Fitting a nanobody to a charged protein surface

A surface crowded with acidic and basic side chains poses an awkward chemical problem. Water already solvates those groups well, so a binder that covers them must offer new partners while keeping like charges apart. This site on a betaproteobacterial ADP-ribosyl-(dinitrogen reductase) hydrolase is such a surface, and the binder is a nanobody. Every structure here is computed, and every verdict on binding is predicted from a modelled interface, not measured.

The target sequence: MLLNNIVIVPEIRHKLETKHQVREIEVHQCFLNRDGPYVEDTEEEHATDSGYPTEWFVAETDKGRLLKVFFVYENGNVYVKSAFDANEKSIALYEQERDAAG

The starting nanobody: QVQLVESGGGMVQPGGSLRLSCAASGFTFRGYSMSWVRRAPGKGPEWVSYISARRGRTDYADSVKGRFTISRDNAKNTLYLQMNSLKPEDTALYYCARNKFYYDKPYYDIWGQGTQVTVSS

Predicted starting complex, target first:
């Protein structure tokens, strides 16, 4: 997947900053710093109206902060849905996905 | 039962070398960035070095740059600090630490009891 157009709409930006204490630049850094696959999110409550899957990955910000980032890729655009500090379960799962992708 | 256990400290003369090890257990070590932090007698903690989880990025305090080398072996869940050209000012209790963040400010959520390094004639 190409990183051409990352879209963070105002409602999402507000949620990231107030609920998760994540700045928009940190999300951009995570996309640039990603070293592993995008993983499809199979949770039913995360299903989109458009039918495009929600995907996620874990990556570091430039300062080394580990974030789990959720997005939907639709027609050339990457719509960020959330980003927050990755917990141990997500980190362990992502390392398994990285191993499987290699 | 997350644990970090430092070892490899000891007494050494100025100009000498030591290699510190930090054994990690109870968490997915290879997914976290790590730091070495030291506490000299009568002083607060001083950050020494940083290593990223995967990309091989490292950074060092100016006082140790060129003398110390941080590394990790993810297969052995072990963090290392190679310390060369040691000086009396390097005398401290050395901790390995797991990096976390509150907002965009780093802090250490897990660290061990430390290993003593003493540089003296």
């Amino acid at each position: 997947m190409l990183l051409n157009n990352i879209v963070i709409v105002p409602e999402i930006r507000h949620k990231l900053e107030t609920k998760h204490q994540v700045r928009e630049i940190e999300v951009h850094q995570c996309f640039l710093n990603r070293d592993g696959p995008y993983v499809e999110d199979t949770e039913e409550e995360h299903a989109t109206d458009s039918g495009y899957p929600t995907e996620w990955f874990v990556a570091e910000t430039d300062k080394g902060r580990l974030l789990k980032v959720f997005f939907v890729y639709e027609n050339g655009n990457v719509y960020v849905k959330s980003a927050f500090d990755a917990n141990e379960k997500s980190i362990a799962l992502y390392e398994q996905e990285r191993d499987a992708a290699g | 039962q997350v644990q970090l256990v430092e070892s490899g400290g000891g007494m050494v003369q100025p100009g000498g070398s030591l290699r510190l090890s930090c054994a990690a257990s109870g968490f997915t070590f290879r997914g976290y960035s790590m730091s070495w932090v030291r506490r000299a007698p009568g002083k607060g903690p001083e950050w020494v070095s940083y290593i990223s989880a995967r990309r091989g990025r490292t950074d060092y305090a100016d006082s140790v740059k060129g003398r110390f080398t941080i590394s990790r072996d993810n297969a052995k869940n072990t963090l290392y600090l190679q310390m060369n050209s040691l000086k009396p000012e390097d005398t401290a209790l050395y901790y390995c630490a797991r990096n976390k963040f509150y907002y965009d400010k780093p802090y250490y959520d897990i660290w061990g009891q430390g290993t003593q390094v003493t540089v003296s004639s």

Numbering is sequential along each chain. Each variant makes one replacement in the parent, the best nanobody so far.

Thr28→Ala, in CDR1, removes a side chain that hydrogen bonds to target Glu88 and rests against Ile91, Ala92 and Glu95 on the same helix. The ranking holds steady, so the parent stays. Alanine makes no lasting contact, and other contacts shift, suggesting that the threonine's contribution is small or easily offset.

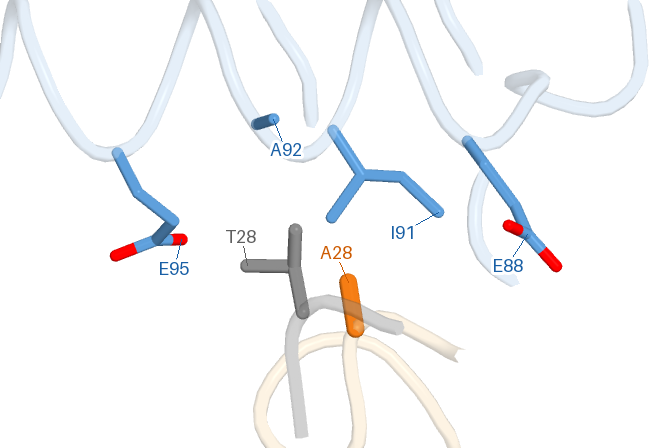
Thr28→Ala beside target Glu88, Ile91, Ala92 and Glu95, with the old side chain gray, the new one orange and target residues blue. Here and below, any dashes link polar atoms that lie close in one sampled model; some don't hold up in repeat predictions, and the text doesn't count them.

Thr28→Asn offers that helix an amide in place of the hydroxyl. It ranks about level with the parent and is not kept. Asparagine merely leans on target Glu88, so the hydrogen bonds there seem dispensable.

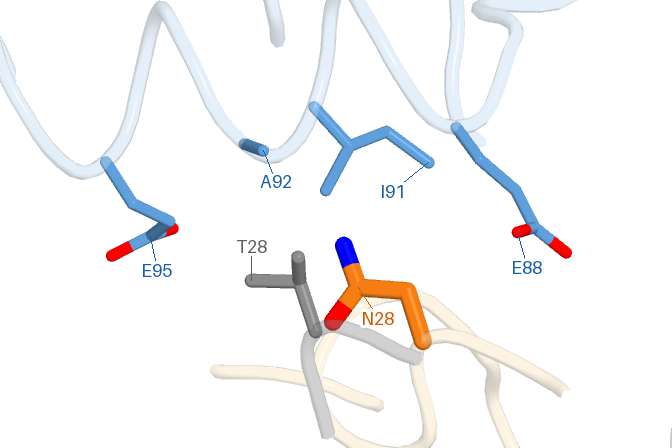
Thr28→Asn with target Glu88, Ile91, Ala92 and Glu95.

Arg54→Leu, in CDR2, replaces a positive side chain lying against the target's equally positive Arg98. The variant outperforms in silico and becomes the parent. Leucine settles against target Glu60 and Leu66, and its backbone hydrogen bonds to Glu60. Relief of repulsion and new nonpolar packing probably both help.

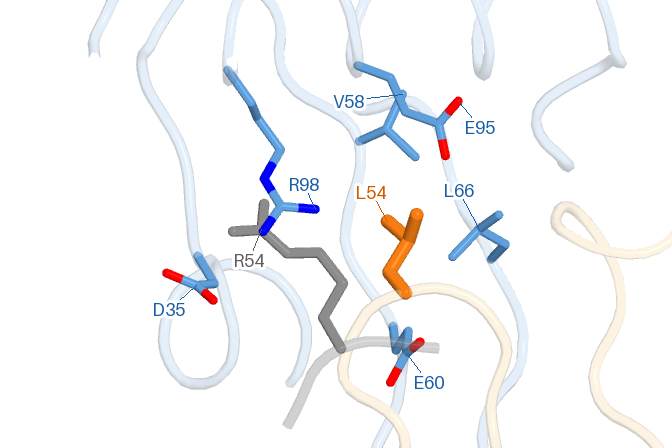
Arg54→Leu among target Val58, Glu60, Leu66 and Arg98.

Ser52→Thr adds a methyl group to a CDR2 residue that hydrogen bonds to target Glu60. The modelled interface improves, and the replacement carries forward. Threonine keeps the bond while fitting against target Glu60 and Gly64, and binder Ala53 now reaches target Leu66. The methyl likely fills space that serine leaves empty.

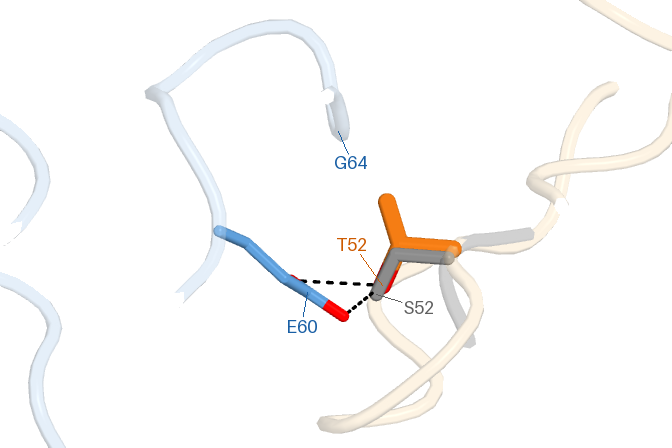
Ser52→Thr next to target Glu60 and Gly64.

Phe101→Trp enlarges a CDR3 ring that lies across target Lys63, Gly64 and Arg65. This variant ranks lower, so phenylalanine stays. Tryptophan covers the same residues, while binder Ala53 loses touch with target Leu66. The bigger ring may sit less comfortably, but the contacts give no clear cause.

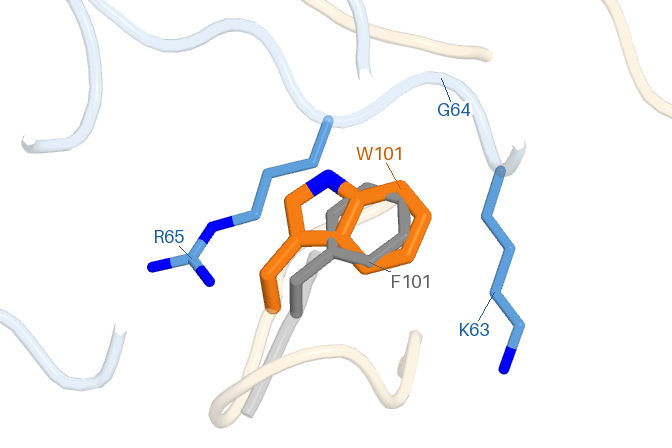
Phe101→Trp against target Lys63, Gly64 and Arg65.

Asp104→Asn neutralizes a CDR3 residue that forms a salt bridge with target Arg23, touches Glu26 and bonds through its backbone to Lys63. The modelled interface deteriorates sharply, and aspartate is retained. Of those contacts, asparagine keeps only the backbone bond. Because the two side chains are so alike in shape, the lost charge is the likely cause.

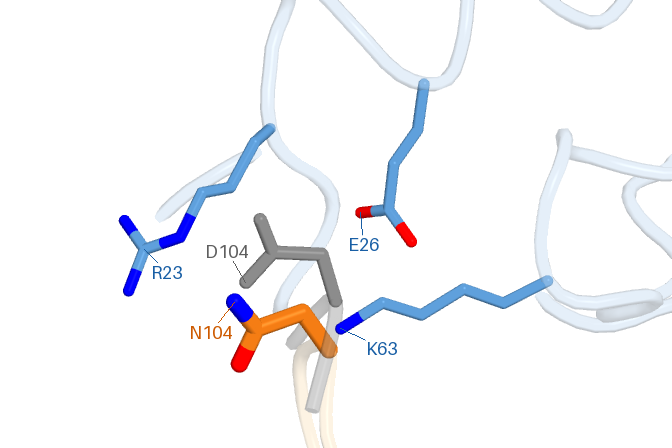
Asp104→Asn near target Arg23, Glu26 and Lys63.

Thr52→Ile puts a branched hydrocarbon where threonine bonds to target Glu60 and touches Gly64. It underperforms in silico and is dropped. The packing survives but the hydrogen bond goes, as does one from binder Arg57 to the backbone of target Thr61. Covering a carboxylate without offering a donor is probably costly.

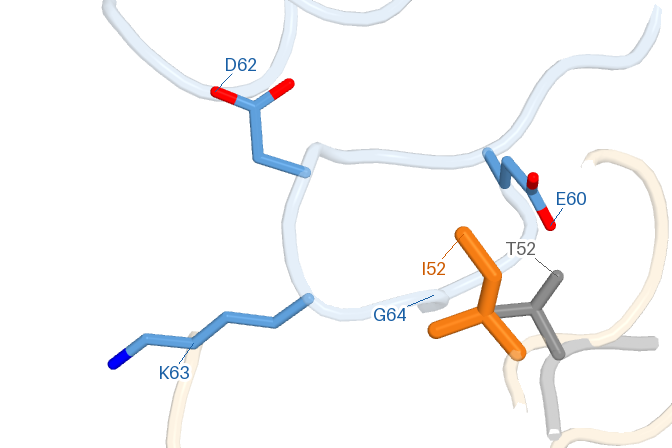
Thr52→Ile with target Glu60, Asp62, Lys63 and Gly64.

Thr52→His brings a polar ring to the same spot by target Glu60 and Gly64. It ranks below the parent, which keeps threonine. Histidine bonds to Glu60 and the backbone of target Lys63 and Gly64, but binder Arg57 loses its salt bridge to Glu60 and its bond to Thr61. The ring seems to gain contacts at a neighbour's expense.

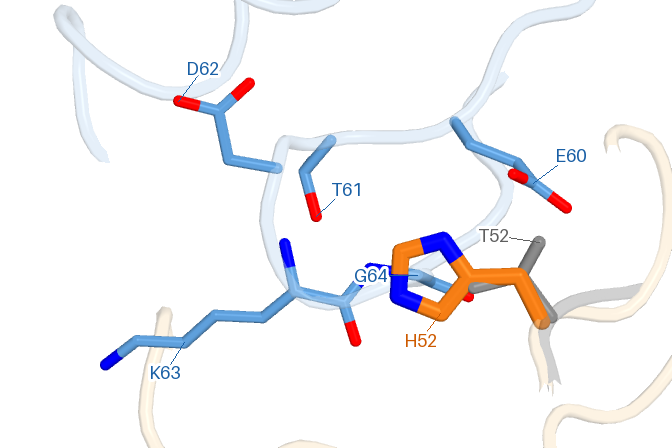
Thr52→His alongside target Glu60, Thr61, Lys63 and Gly64.

Phe101→Asp trades the ring covering target Lys63, Gly64 and Arg65 for a small acid. The variant ranks far lower and is discarded. It cannot be placed reliably on the target, so its contacts are unknown. Despite its positive charges, this stretch apparently favors a broad nonpolar face, which can rest on backbone and on the hydrocarbon stems of lysine and arginine.

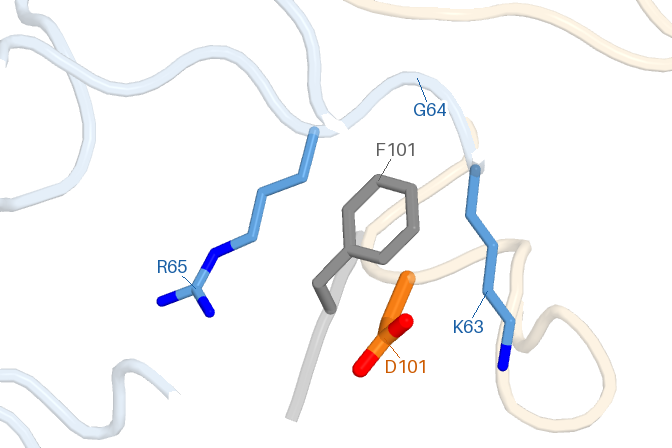
Phe101→Asp, laid onto the parent's pose, by target Lys63, Gly64 and Arg65.

Ser33→Leu, in CDR1, gives up a hydrogen bond to the backbone of target Gly64. The variant ranks higher and takes over as parent. Leucine only grazes target Lys63 and Gly64, and binder Ala53 slips off target Leu66, so the contacts do not explain the gain.

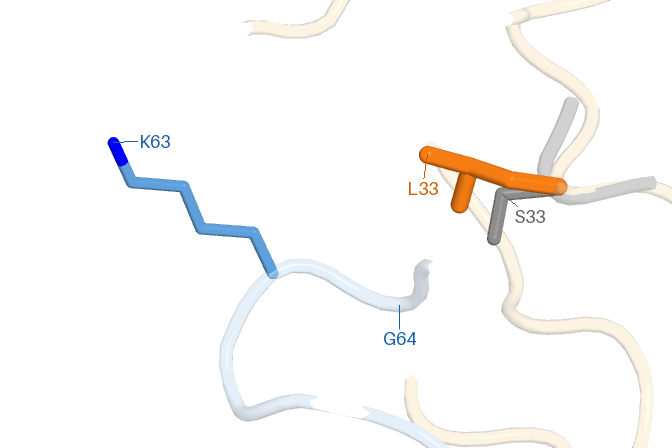
Ser33→Leu near target Lys63 and Gly64.

Leu54→His alters a residue now nestled among target Val58, Glu60, Leu66 and Arg98. The modelled interface deteriorates, and leucine remains. Histidine reaches target Tyr94 and hydrogen bonds to Glu95, but no longer packs against Glu60. A polar ring probably suits the valine and leucine patch less well.

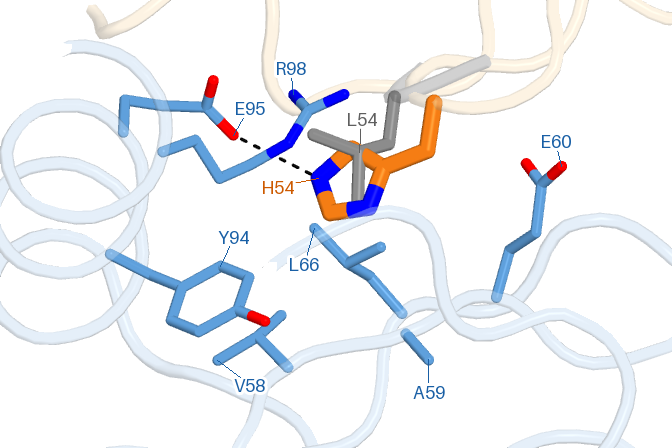
Leu54→His among target Val58, Glu60, Leu66, Tyr94, Glu95 and Arg98.

Thr52→Gly deletes the side chain that engages target Glu60 and Gly64. It underperforms in silico by a wide margin and is set aside. Glycine hardly meets Glu60, and binder Leu54 and Arg55 also lose contacts with that glutamate. Threonine may therefore help seat the surrounding loop, which glycine would leave more flexible.

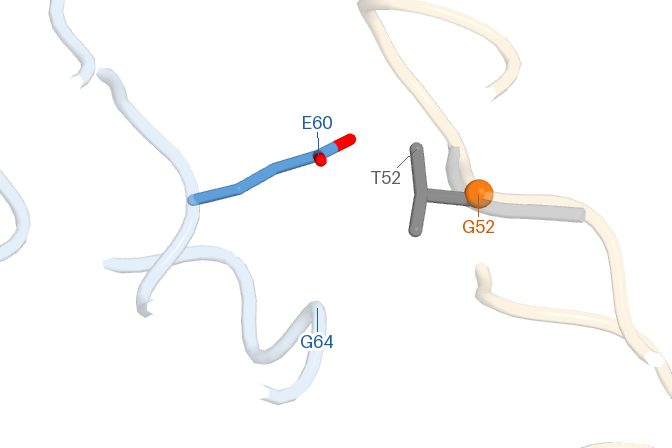
Thr52→Gly beside target Glu60 and Gly64.

Arg55→Thr shortens a CDR2 residue that bonds to the backbone of target Asn33 and lies along Asp35 and Glu60. The ranking is essentially unchanged, and the parent stands. Threonine loses Asn33 and Asp35 but adds a hydrogen bond to Glu60, plausibly an even trade.

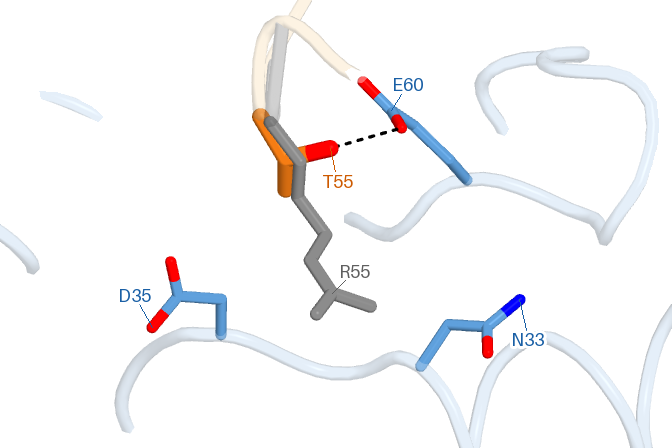
Arg55→Thr with target Asn33, Asp35 and Glu60.

Thr28→Arg places a positive charge where threonine touches and hydrogen bonds to target Glu88. The result ranks lower, leaving threonine in place. Arginine rests against Glu88 and bonds to it through the backbone, but forms no salt bridge. A long side chain may be paying to be held still without gaining a charge pair.

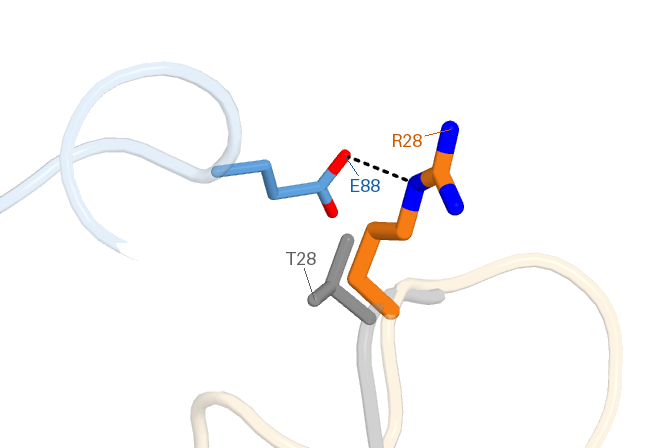
Thr28→Arg next to target Glu88.

Asp104→Arg reverses the charge that pairs with target Arg23. The variant falls far below the parent and goes no further. No dependable binding geometry emerges. Arginine would turn attraction into repulsion, which agrees with the asparagine result in pointing to a need for negative charge.

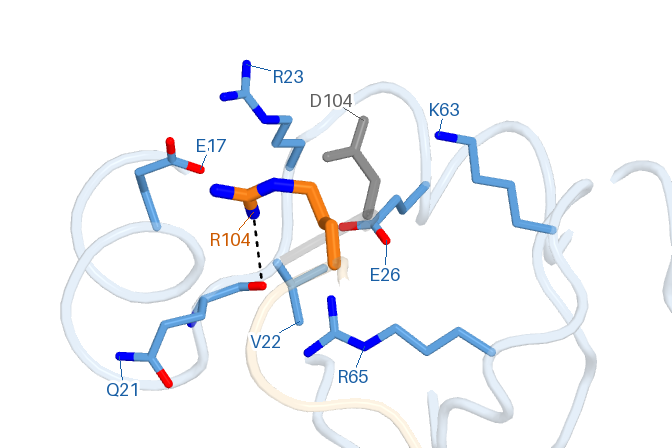
Asp104→Arg near target Arg23, Glu26, Lys63 and Arg65.

Arg55→Tyr sets an aromatic ring where arginine spans target Asn33, Asp35 and Glu60. The modelled interface improves, making this the parent. Tyrosine lies against all three and hydrogen bonds to the backbone of both Asn33 and Asp35, while its own backbone still bonds to Glu60. The stiff ring probably supplies reach and packing together.

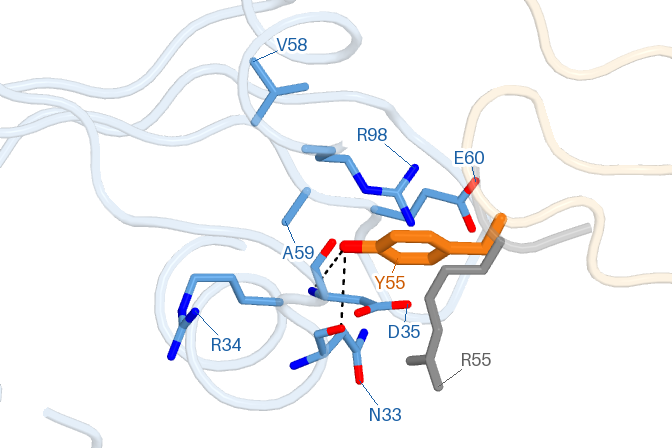
Arg55→Tyr among target Asn33, Arg34, Asp35 and Glu60.

Tyr55→Gly takes that ring away from target Asn33, Asp35 and Glu60. It underperforms in silico, so tyrosine is kept. Only the backbone bond to Glu60 persists at this position, supporting the idea that the side chain itself contributes.

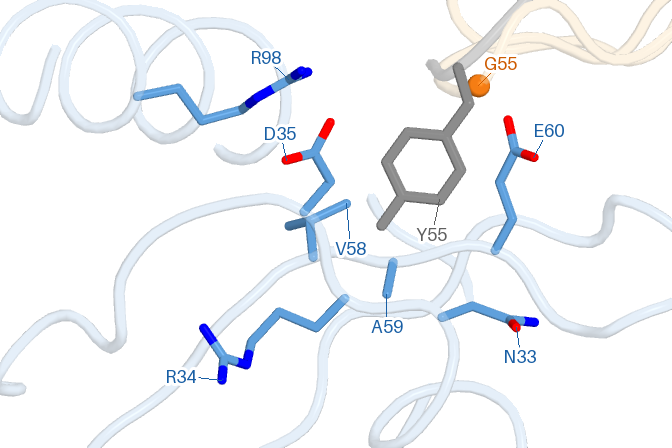
Tyr55→Gly with target Asn33, Arg34, Asp35 and Glu60.

Tyr103→Arg replaces a CDR3 ring that contacts target Glu17, Gln21 and Arg23 and bonds to the Glu17 backbone. The variant ranks lower and is not adopted. Arginine retains Gln21 and a backbone bond to target Arg65, but loses Glu17 and brings its charge close to Arg23. Lost packing and repulsion likely share the blame.

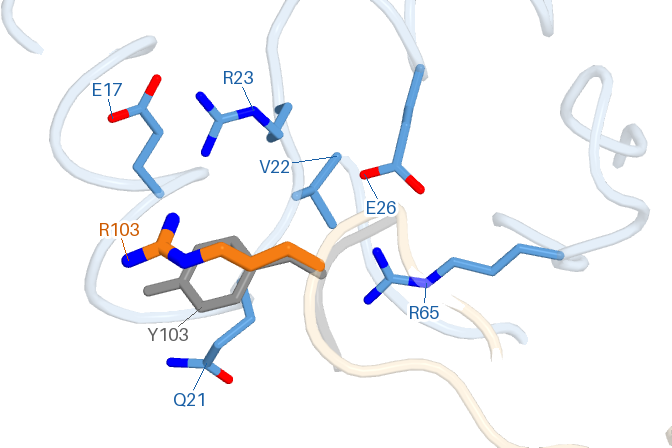
Tyr103→Arg beside target Glu17, Gln21, Arg23 and Arg65.

The best design overall carries Ser33→Leu/Ser52→Thr/Arg54→Leu/Arg55→Tyr. It ranks far above the start, and its interface is predicted with confidence.

Its sequence: QVQLVESGGGMVQPGGSLRLSCAASGFTFRGYLMSWVRRAPGKGPEWVSYITALYGRTDYADSVKGRFTISRDNAKNTLYLQMNSLKPEDTALYYCARNKFYYDKPYYDIWGQGTQVTVSS

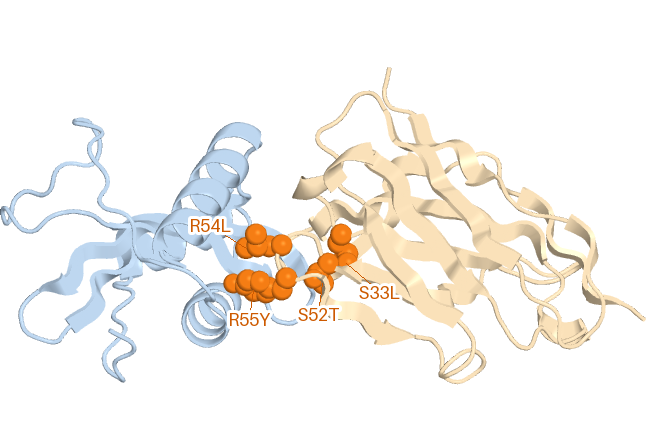
The whole final complex, with the target pale blue, the binder pale orange and side chains that differ from the start as orange spheres.

The predictions favor a binder that relies on CDR2 and CDR3. In CDR2, which gathers around target Glu60, they favor a compact hydroxyl-bearing threonine at 52, a nonpolar leucine at 54 for target Val58 and Leu66, and a tyrosine at 55 that reaches the target's backbone. In CDR3 they favor phenylalanine at 101, tyrosine at 103 and, especially, an acid at 104 facing target Arg23. In CDR1, leucine is preferred to serine at 33 for unclear reasons, while 28 tolerates the small side chains tried.

The things to avoid in the binder are arginine at 28, positive charge near the target's arginines at 54, 103 or 104, glycine at 52 or 55, extra bulk at 52 or 101, and an acid in place of the ring at 101. Charged as this surface is, the modelled gains all come from neutral side chains, with the salt bridge to target Arg23 left intact.